Scientist: The target is a Sel1 repeat family protein from Micromonosporaceae: MPSMRDQPTAQQLLTLARAGDLEPILHLCDLDGHGDLLAYKWLTVAADFGHDDADDLIDDVLQVTSLRYDDDSSLTGEVHFELGVAYLTGGDGLPVDPELARRHLTAAADARYPAGIQGGDELVEAARAALTGGDRPLFDAIYPPAT

The starting design is an 88-residue minibinder: MSKKQEIRKKYLVRKLKDFSKEEKKEFLKNYLKRLIEKQGLEEEEIEFVEEIIKNVKSLEEALEVIKKLSSFKGKDFLKEVYKEIFEQ

In silico complex, binder last:
Amino acid sequence: MPSMRDQPTAQQLLTLARAGDLEPILHLCDLDGHGDLLAYKWLTVAADFGHDDADDLIDDVLQVTSLRYDDDSSLTGEVHFELGVAYLTGGDGLPVDPELARRHLTAAADARYPAGIQGGDELVEAARAALTGGDRPLFDAIYPPAT
Amino acid sequence: MSKKQEIRKKYLVRKLKDFSKEEKKEFLKNYLKRLIEKQGLEEEEIEFVEEIIKNVKSLEEALEVIKKLSSFKGKDFLKEVYKEIFEQ
Repeated sequence: MPSMRDQPTAQQLLTLARAGDLEPILHLCDLDGHGDLLAYKWLTVAADFGHDDADDLIDDVLQVTSLRYDDDSSLTGEVHFELGVAYLTGGDGLPVDPELARRHLTAAADARYPAGIQGGDELVEAARAALTGGDRPLFDAIYPPAT
Repeated sequence: MSKKQEIRKKYLVRKLKDFSKEEKKEFLKNYLKRLIEKQGLEEEEIEFVEEIIKNVKSLEEALEVIKKLSSFKGKDFLKEVYKEIFEQ
């Protein structure tokens, strides 16, 4: 488990995003590894919850960080794929919200994630297998099953 | 400035403070491009701003561009960030 100085938990971050308490989320950019990507993810969740002031911060983070490398669209695509599935399933405590799920899955597909990476087909099928009932058609419209 | 804009300013000043002069200029140019994309400008305004961005060579010139574009939202915010990272 990371220390208190290394990384907050997903539940802590969800609480901050839900409340629109953006400054601690911004400070994730100071963590080693994928801190910039984590800040991008949870600022995006805050914007999804209606905290429109997160939009400018998202743009600022993208502009001052290294998320512009060739792998950056794949990495932000990964965030959008994770969020899209989470909004379909209630993962990470997120509300089930098909419209948000559609927007994020579309953003991931536009970034060619996971389809554009090695092992991407397995990631798509794993996500499909985790879905039940009515959520499958929305996912299939964006990530068609193999024939 | 709103409380939310103060949070943005604190973040940008902290991150940009250690950037080189050239990196700070690149940030300003890219920020102006973001403002253009968000403003819904008339074609004449777009052409004017694009020519200025193309020819901006220093942050001092970019600040003068910002002053001339007083109708742009975000002008005052960018002036405050510039002040914190270059004039102190």

What does the site look like?

Colleague: It is helical and acidic. The target's Asp30, Asp56, Asp59 and Asp60 lie near the nonpolar Leu26, Cys29, Val61 and Val64, and the binder meets them with its first two helices. All structures and outcomes here are computed, not measured. Each trial is compared with the reference, the best design so far.

Scientist: For tighter binding, is the binder's Lys25→Val worth synthesizing?

Colleague: Likely yes, as predicted binding improves. Neither side chain at this helix 2 position has a lasting contact with the target, and the added packing of binder Arg34 against target Gln63 hardly explains the gain. This becomes the reference.

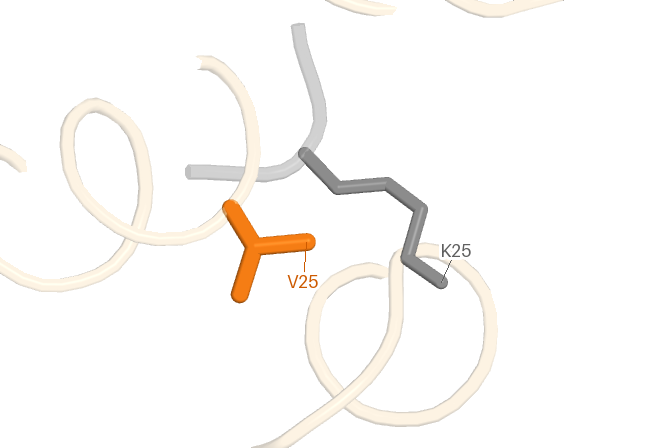
Lys25→Val, with no target residue close enough to draw; close-ups show old side chains in gray, new ones in orange and target residues in blue. The close-ups each come from a single predicted structure, whose polar contacts are dashed; the text follows the consensus of the predictions, so the two can differ.

Scientist: How would you describe the impact of Tyr11→Leu, Lys15→Glu, Glu23→Asn and Asn30→Ser together?

Colleague: Strongly negative in the prediction, with no reliable binding pose. In the reference's helix 1, Tyr11 lies across the target's Leu26, Cys29, Asp60, Val61 and Val64, and Lys15 pairs with target Asp36. A smaller leucine and a reversed charge could both hurt, but their effects can't be separated from the helix 2 mutations.

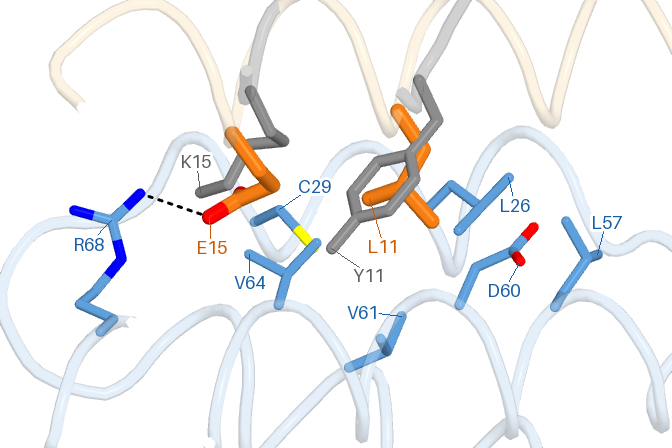
Tyr11→Leu and Lys15→Glu, with target Leu26, Cys29, Asp60, Val61, Val64 and Arg68.

Scientist: Does combining Ile7→Met, Leu16→Glu, Phe27→Leu and Asn30→Gly gain or lose affinity?

Colleague: It is predicted to lose a great deal, and its placement is uncertain. The original Phe27 and Asn30 rest against target Gln63, with Phe27 also covering Leu67. Glycine may destabilize helix 2, and Glu16 brings charge near target Val64, but no single cause stands out.

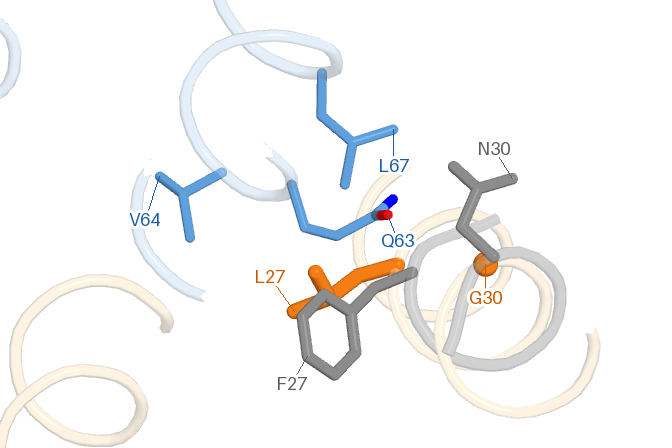
Phe27→Leu and Asn30→Gly, with target Gln63, Val64 and Leu67.

Scientist: Is the variant with Phe48→Lys and Ser70→Glu a poorer binder than the reference?

Colleague: No, it is predicted to be better. These positions, in helices 3 and 4, stay clear of the target before and after, and binder Lys4 even loses a salt bridge to target Asp56. The contacts don't account for the gain. Both mutations carry forward.

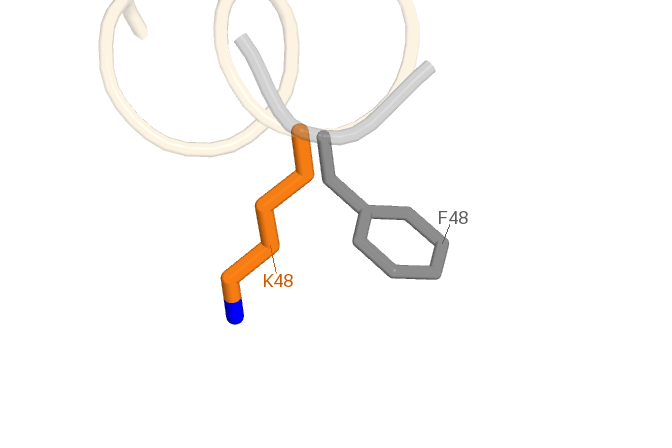
Phe48→Lys, with no target residue close enough to draw.

Scientist: Would Phe27→Leu with Arg34→Phe be worth making?

Colleague: No, it is expected to bind far worse. Leu27 still touches target Gln63 and Leu67 but loses the backbone hydrogen bond to Gln63. Phe34 keeps arginine's packing against target Asp59, without its salt bridge to Asp60 or hydrogen bond to Gln63. Helix 2 seems to lose much of its polar grip.

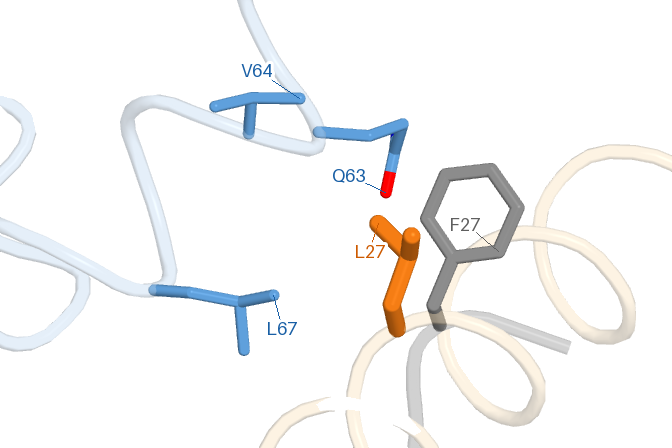
Phe27→Leu, with target Gln63, Val64 and Leu67.

Scientist: What is the impact of Arg34→Phe alone?

Colleague: Negative, the prediction says. The ring lies against target Asp59 and Gln63 but cannot replace arginine's charge or hydrogen bonding. Binder Tyr31 gains a hydrogen bond to target Asp60, apparently too little to compensate. The milder loss suggests that Leu27 adds to the damage in the previous trial.

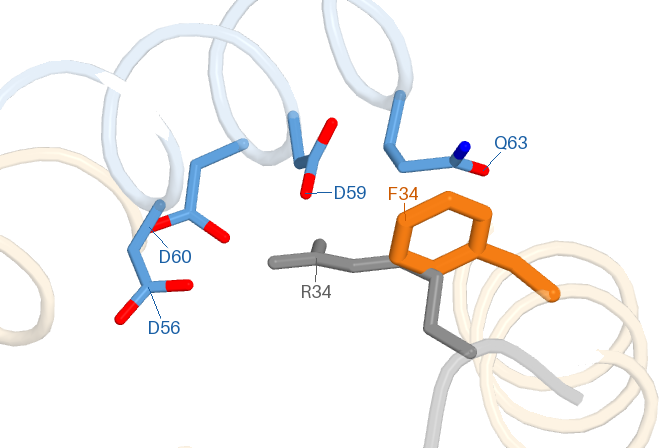
Arg34→Phe, with target Asp56, Asp59, Asp60 and Gln63.

Scientist: How does affinity respond to Leu12→Ile, Glu23→Lys, Lys54→Asp and Lys75→Phe?

Colleague: A gain is predicted. Binder Glu23 only grazes target Leu67, whereas Lys23 hydrogen-bonds to its backbone, and a positive charge plausibly suits this acidic target. Ile12 meets target Asp60 as leucine does, positions 54 and 75 stay off the interface, and binder Lys15 switches from target Asp36 to Asp30. None can take sole credit, and all four enter the reference.

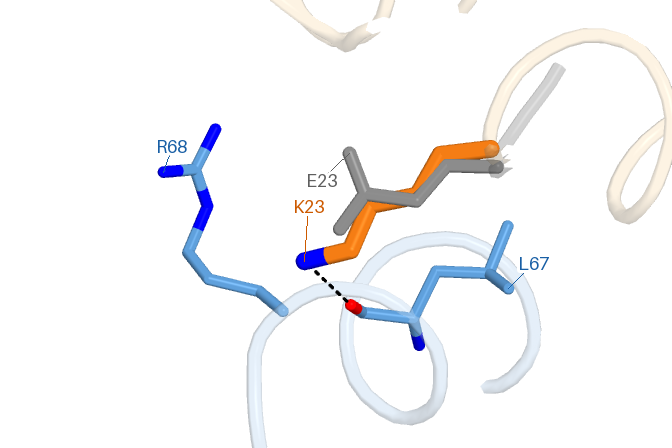
Glu23→Lys, with target Leu67 and Arg68.

Scientist: Does Tyr31→Met make a poorer binder?

Colleague: No, the modelled binding is about equivalent. Tyrosine leans on target Gln63 from helix 2, while methionine scarcely reaches it, so that packing seems dispensable. Binder Phe27 also loses its backbone hydrogen bond as other contacts rearrange. The reference keeps Tyr31.

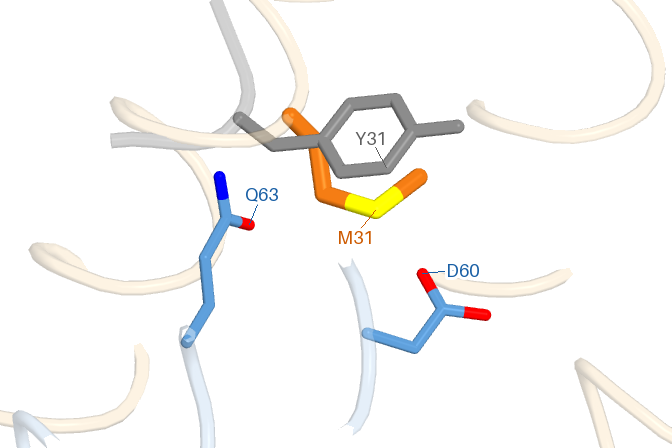
Tyr31→Met, with target Asp60 and Gln63.

Scientist: Is a variant with Lys4→Ile, Tyr11→Val, Arg14→Met and Phe19→Asp worth synthesizing?

Colleague: No, predicted binding is much worse, and the binder shifts position. Val11 reaches target Leu26 and Cys29 but not Asp60, Val61 or Val64. Ile4 and Met14 give up salt bridges to target Asp53 and Asp30. In the binder's loop, Asp19 pairs with target Arg68 but abandons phenylalanine's packing on Leu67. The lost bulk and positive charge probably outweigh that new pairing.

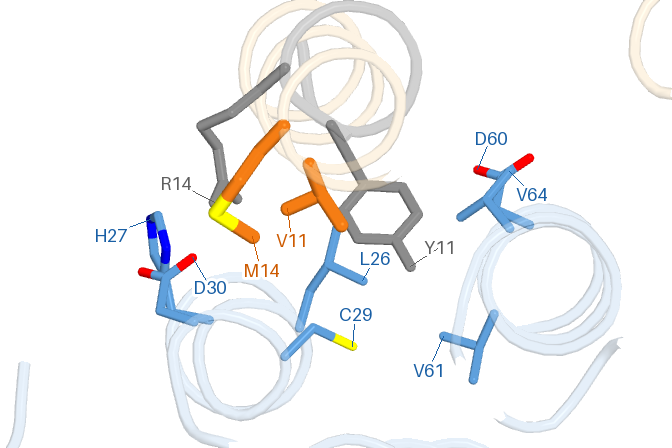
Tyr11→Val and Arg14→Met, with target Leu26, His27, Cys29, Asp30, Asp60, Val61 and Val64.

Scientist: How would you describe Phe27→Leu plus Arg34→Phe on the current reference?

Colleague: Strongly negative again, by prediction. Leu27 keeps target Leu67 but loses Gln63. Phe34 touches Gln63 but lets go of Asp59 and Asp60. The mutations adopted since the earlier trial don't rescue this pair.

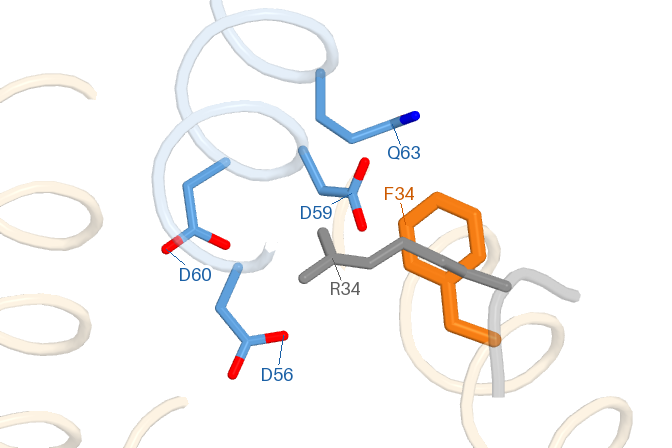
Arg34→Phe, with target Asp56, Asp59, Asp60 and Gln63.

Scientist: Do Lys4→His and Tyr11→Lys together gain or lose affinity?

Colleague: The predicted loss is large, and no dependable pose emerges. Mostly neutral histidine is a weak substitute for Lys4 beside target Asp53, and Lys11 puts a charge where the ring covers a largely nonpolar patch. Either could contribute.

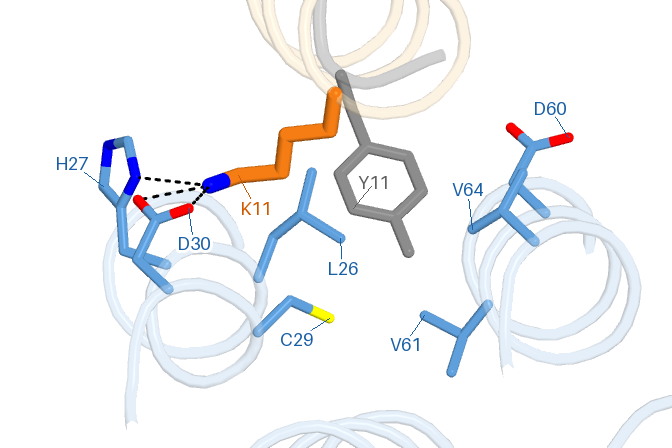
Tyr11→Lys, with target Leu26, His27, Cys29, Asp30, Asp60, Val61 and Val64.

Scientist: Is Arg34→Phe by itself poorer than this reference?

Colleague: Yes, it is predicted to be poorer. Only the packing against target Asp59 survives at that position, and the bonds to Asp60 and Gln63 go. Seeing this in two backgrounds supports a role for arginine's charged tip.

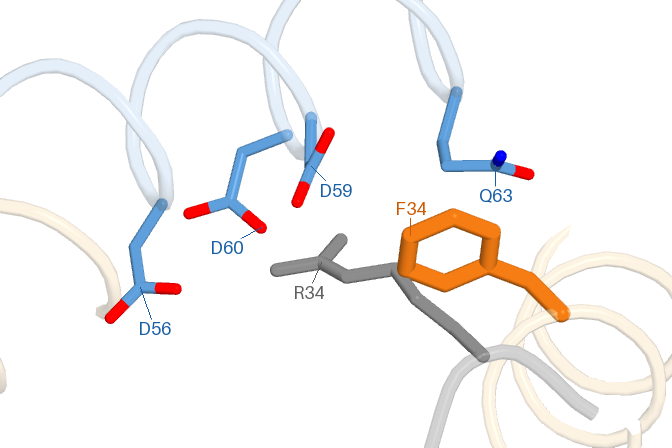
Arg34→Phe, with target Asp56, Asp59, Asp60 and Gln63.

Scientist: Would you synthesize the combination of Lys15→Gln, Phe27→Leu, Arg34→Phe and Tyr82→Ala?

Colleague: Probably not, since predicted binding looks unchanged. That is surprising, because Leu27 and Phe34 again lose their polar contacts. Gln15 trades lysine's salt bridge with target Asp30 for hydrogen bonds to both Asp30 and Arg68, which may compensate. Ala82, though off the interface in helix 5, could also contribute. The reference stands.

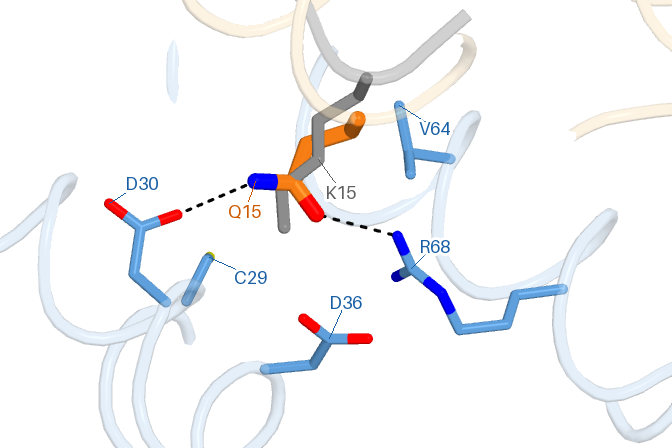
Lys15→Gln, with target Cys29, Asp30, Asp36, Val64 and Arg68.

Scientist: What impact does Glu87→Lys have?

Colleague: Negligible, according to the prediction. Neither residue engages the target from the end of helix 5, so the extra positive charge has no partner there. It isn't kept.

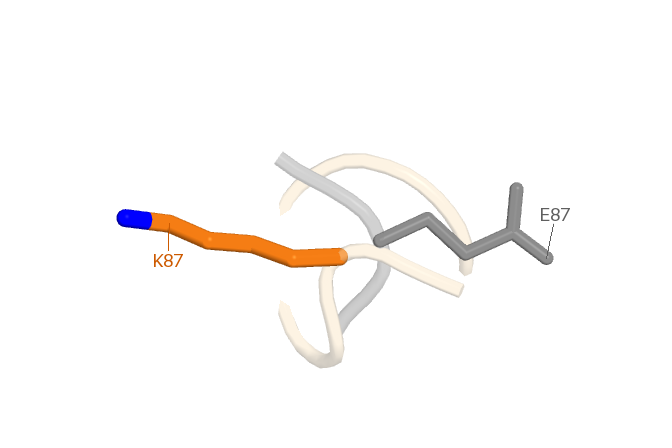
Glu87→Lys, with no target residue close enough to draw.

Scientist: Does Lys3→Glu gain or lose affinity?

Colleague: Likely neither, as computed affinity holds. This helix 1 position forms no persistent contact with either charge. Binder Lys15 swaps target Asp30 for Asp36 at no apparent cost. The reference stays.

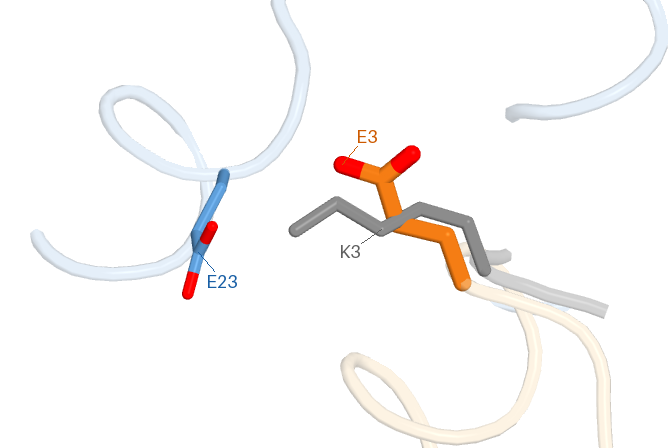
Lys3→Glu, with target Glu23.

Scientist: Is Phe27→Ile a poorer binder than the reference?

Colleague: Yes, in the prediction. Isoleucine still touches target Gln63 and Leu67, but the backbone hydrogen bond goes, as does the salt bridge from binder Lys38 to target Asp59. Tyr31→Met tolerates both losses, so the cause may lie in the ring's better fit, or in isoleucine's branched shape sitting poorly in helix 2.

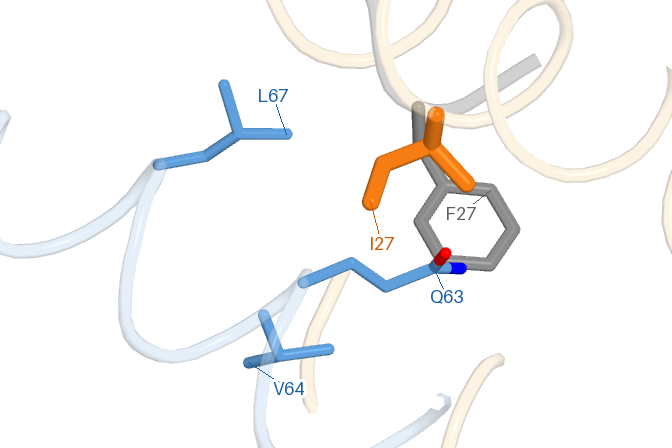
Phe27→Ile, with target Gln63, Val64 and Leu67.

Scientist: Which design is best overall?

Colleague: The one combining Leu12→Ile, Glu23→Lys, Lys25→Val, Phe48→Lys, Lys54→Asp, Ser70→Glu and Lys75→Phe. It is predicted to bind far better than the start, with a confidently modelled interface. Its sequence is: MSKKQEIRKKYIVRKLKDFSKEKKVEFLKNYLKRLIEKQGLEEEEIEKVEEIIDNVKSLEEALEVIKKLESFKGFDFLKEVYKEIFEQ

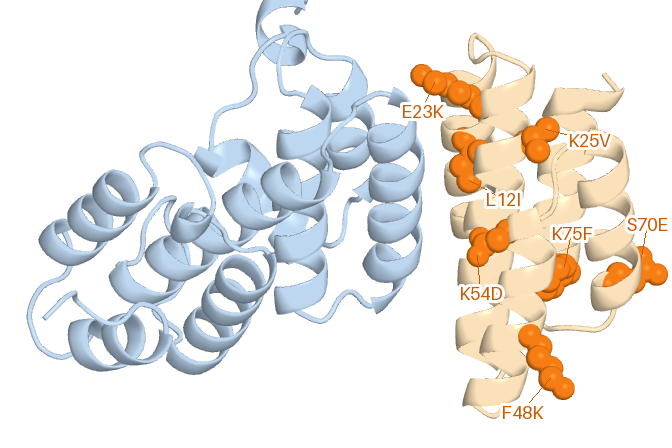
The final complex, with the target in pale blue, the binder in pale orange and side chains that differ from the start as orange spheres.

Scientist: So what does this target want from a binder?

Colleague: The predictions favor aromatic packing flanked by positive charge. Binder Tyr11 covers the patch around target Leu26, Val61 and Val64, while Phe19 and Phe27 cover Leu67. Binder Lys4, Arg8, Arg14, Arg34 and Lys38 pair with the target's aspartates. Position 15 appears to suit a long hydrogen-bond donor, lysine or perhaps glutamine, and Lys23 reaches the backbone of target Leu67.

They disfavor isoleucine at 27 and phenylalanine at 34, although one combination tolerates the latter. Smaller or charged residues at 11 also look risky, though they only appear alongside other mutations. Position 31 accepts methionine, and reversing the charge at 3 or 87 does little. Some predicted gains come from outside the interface, where the contacts offer no explanation.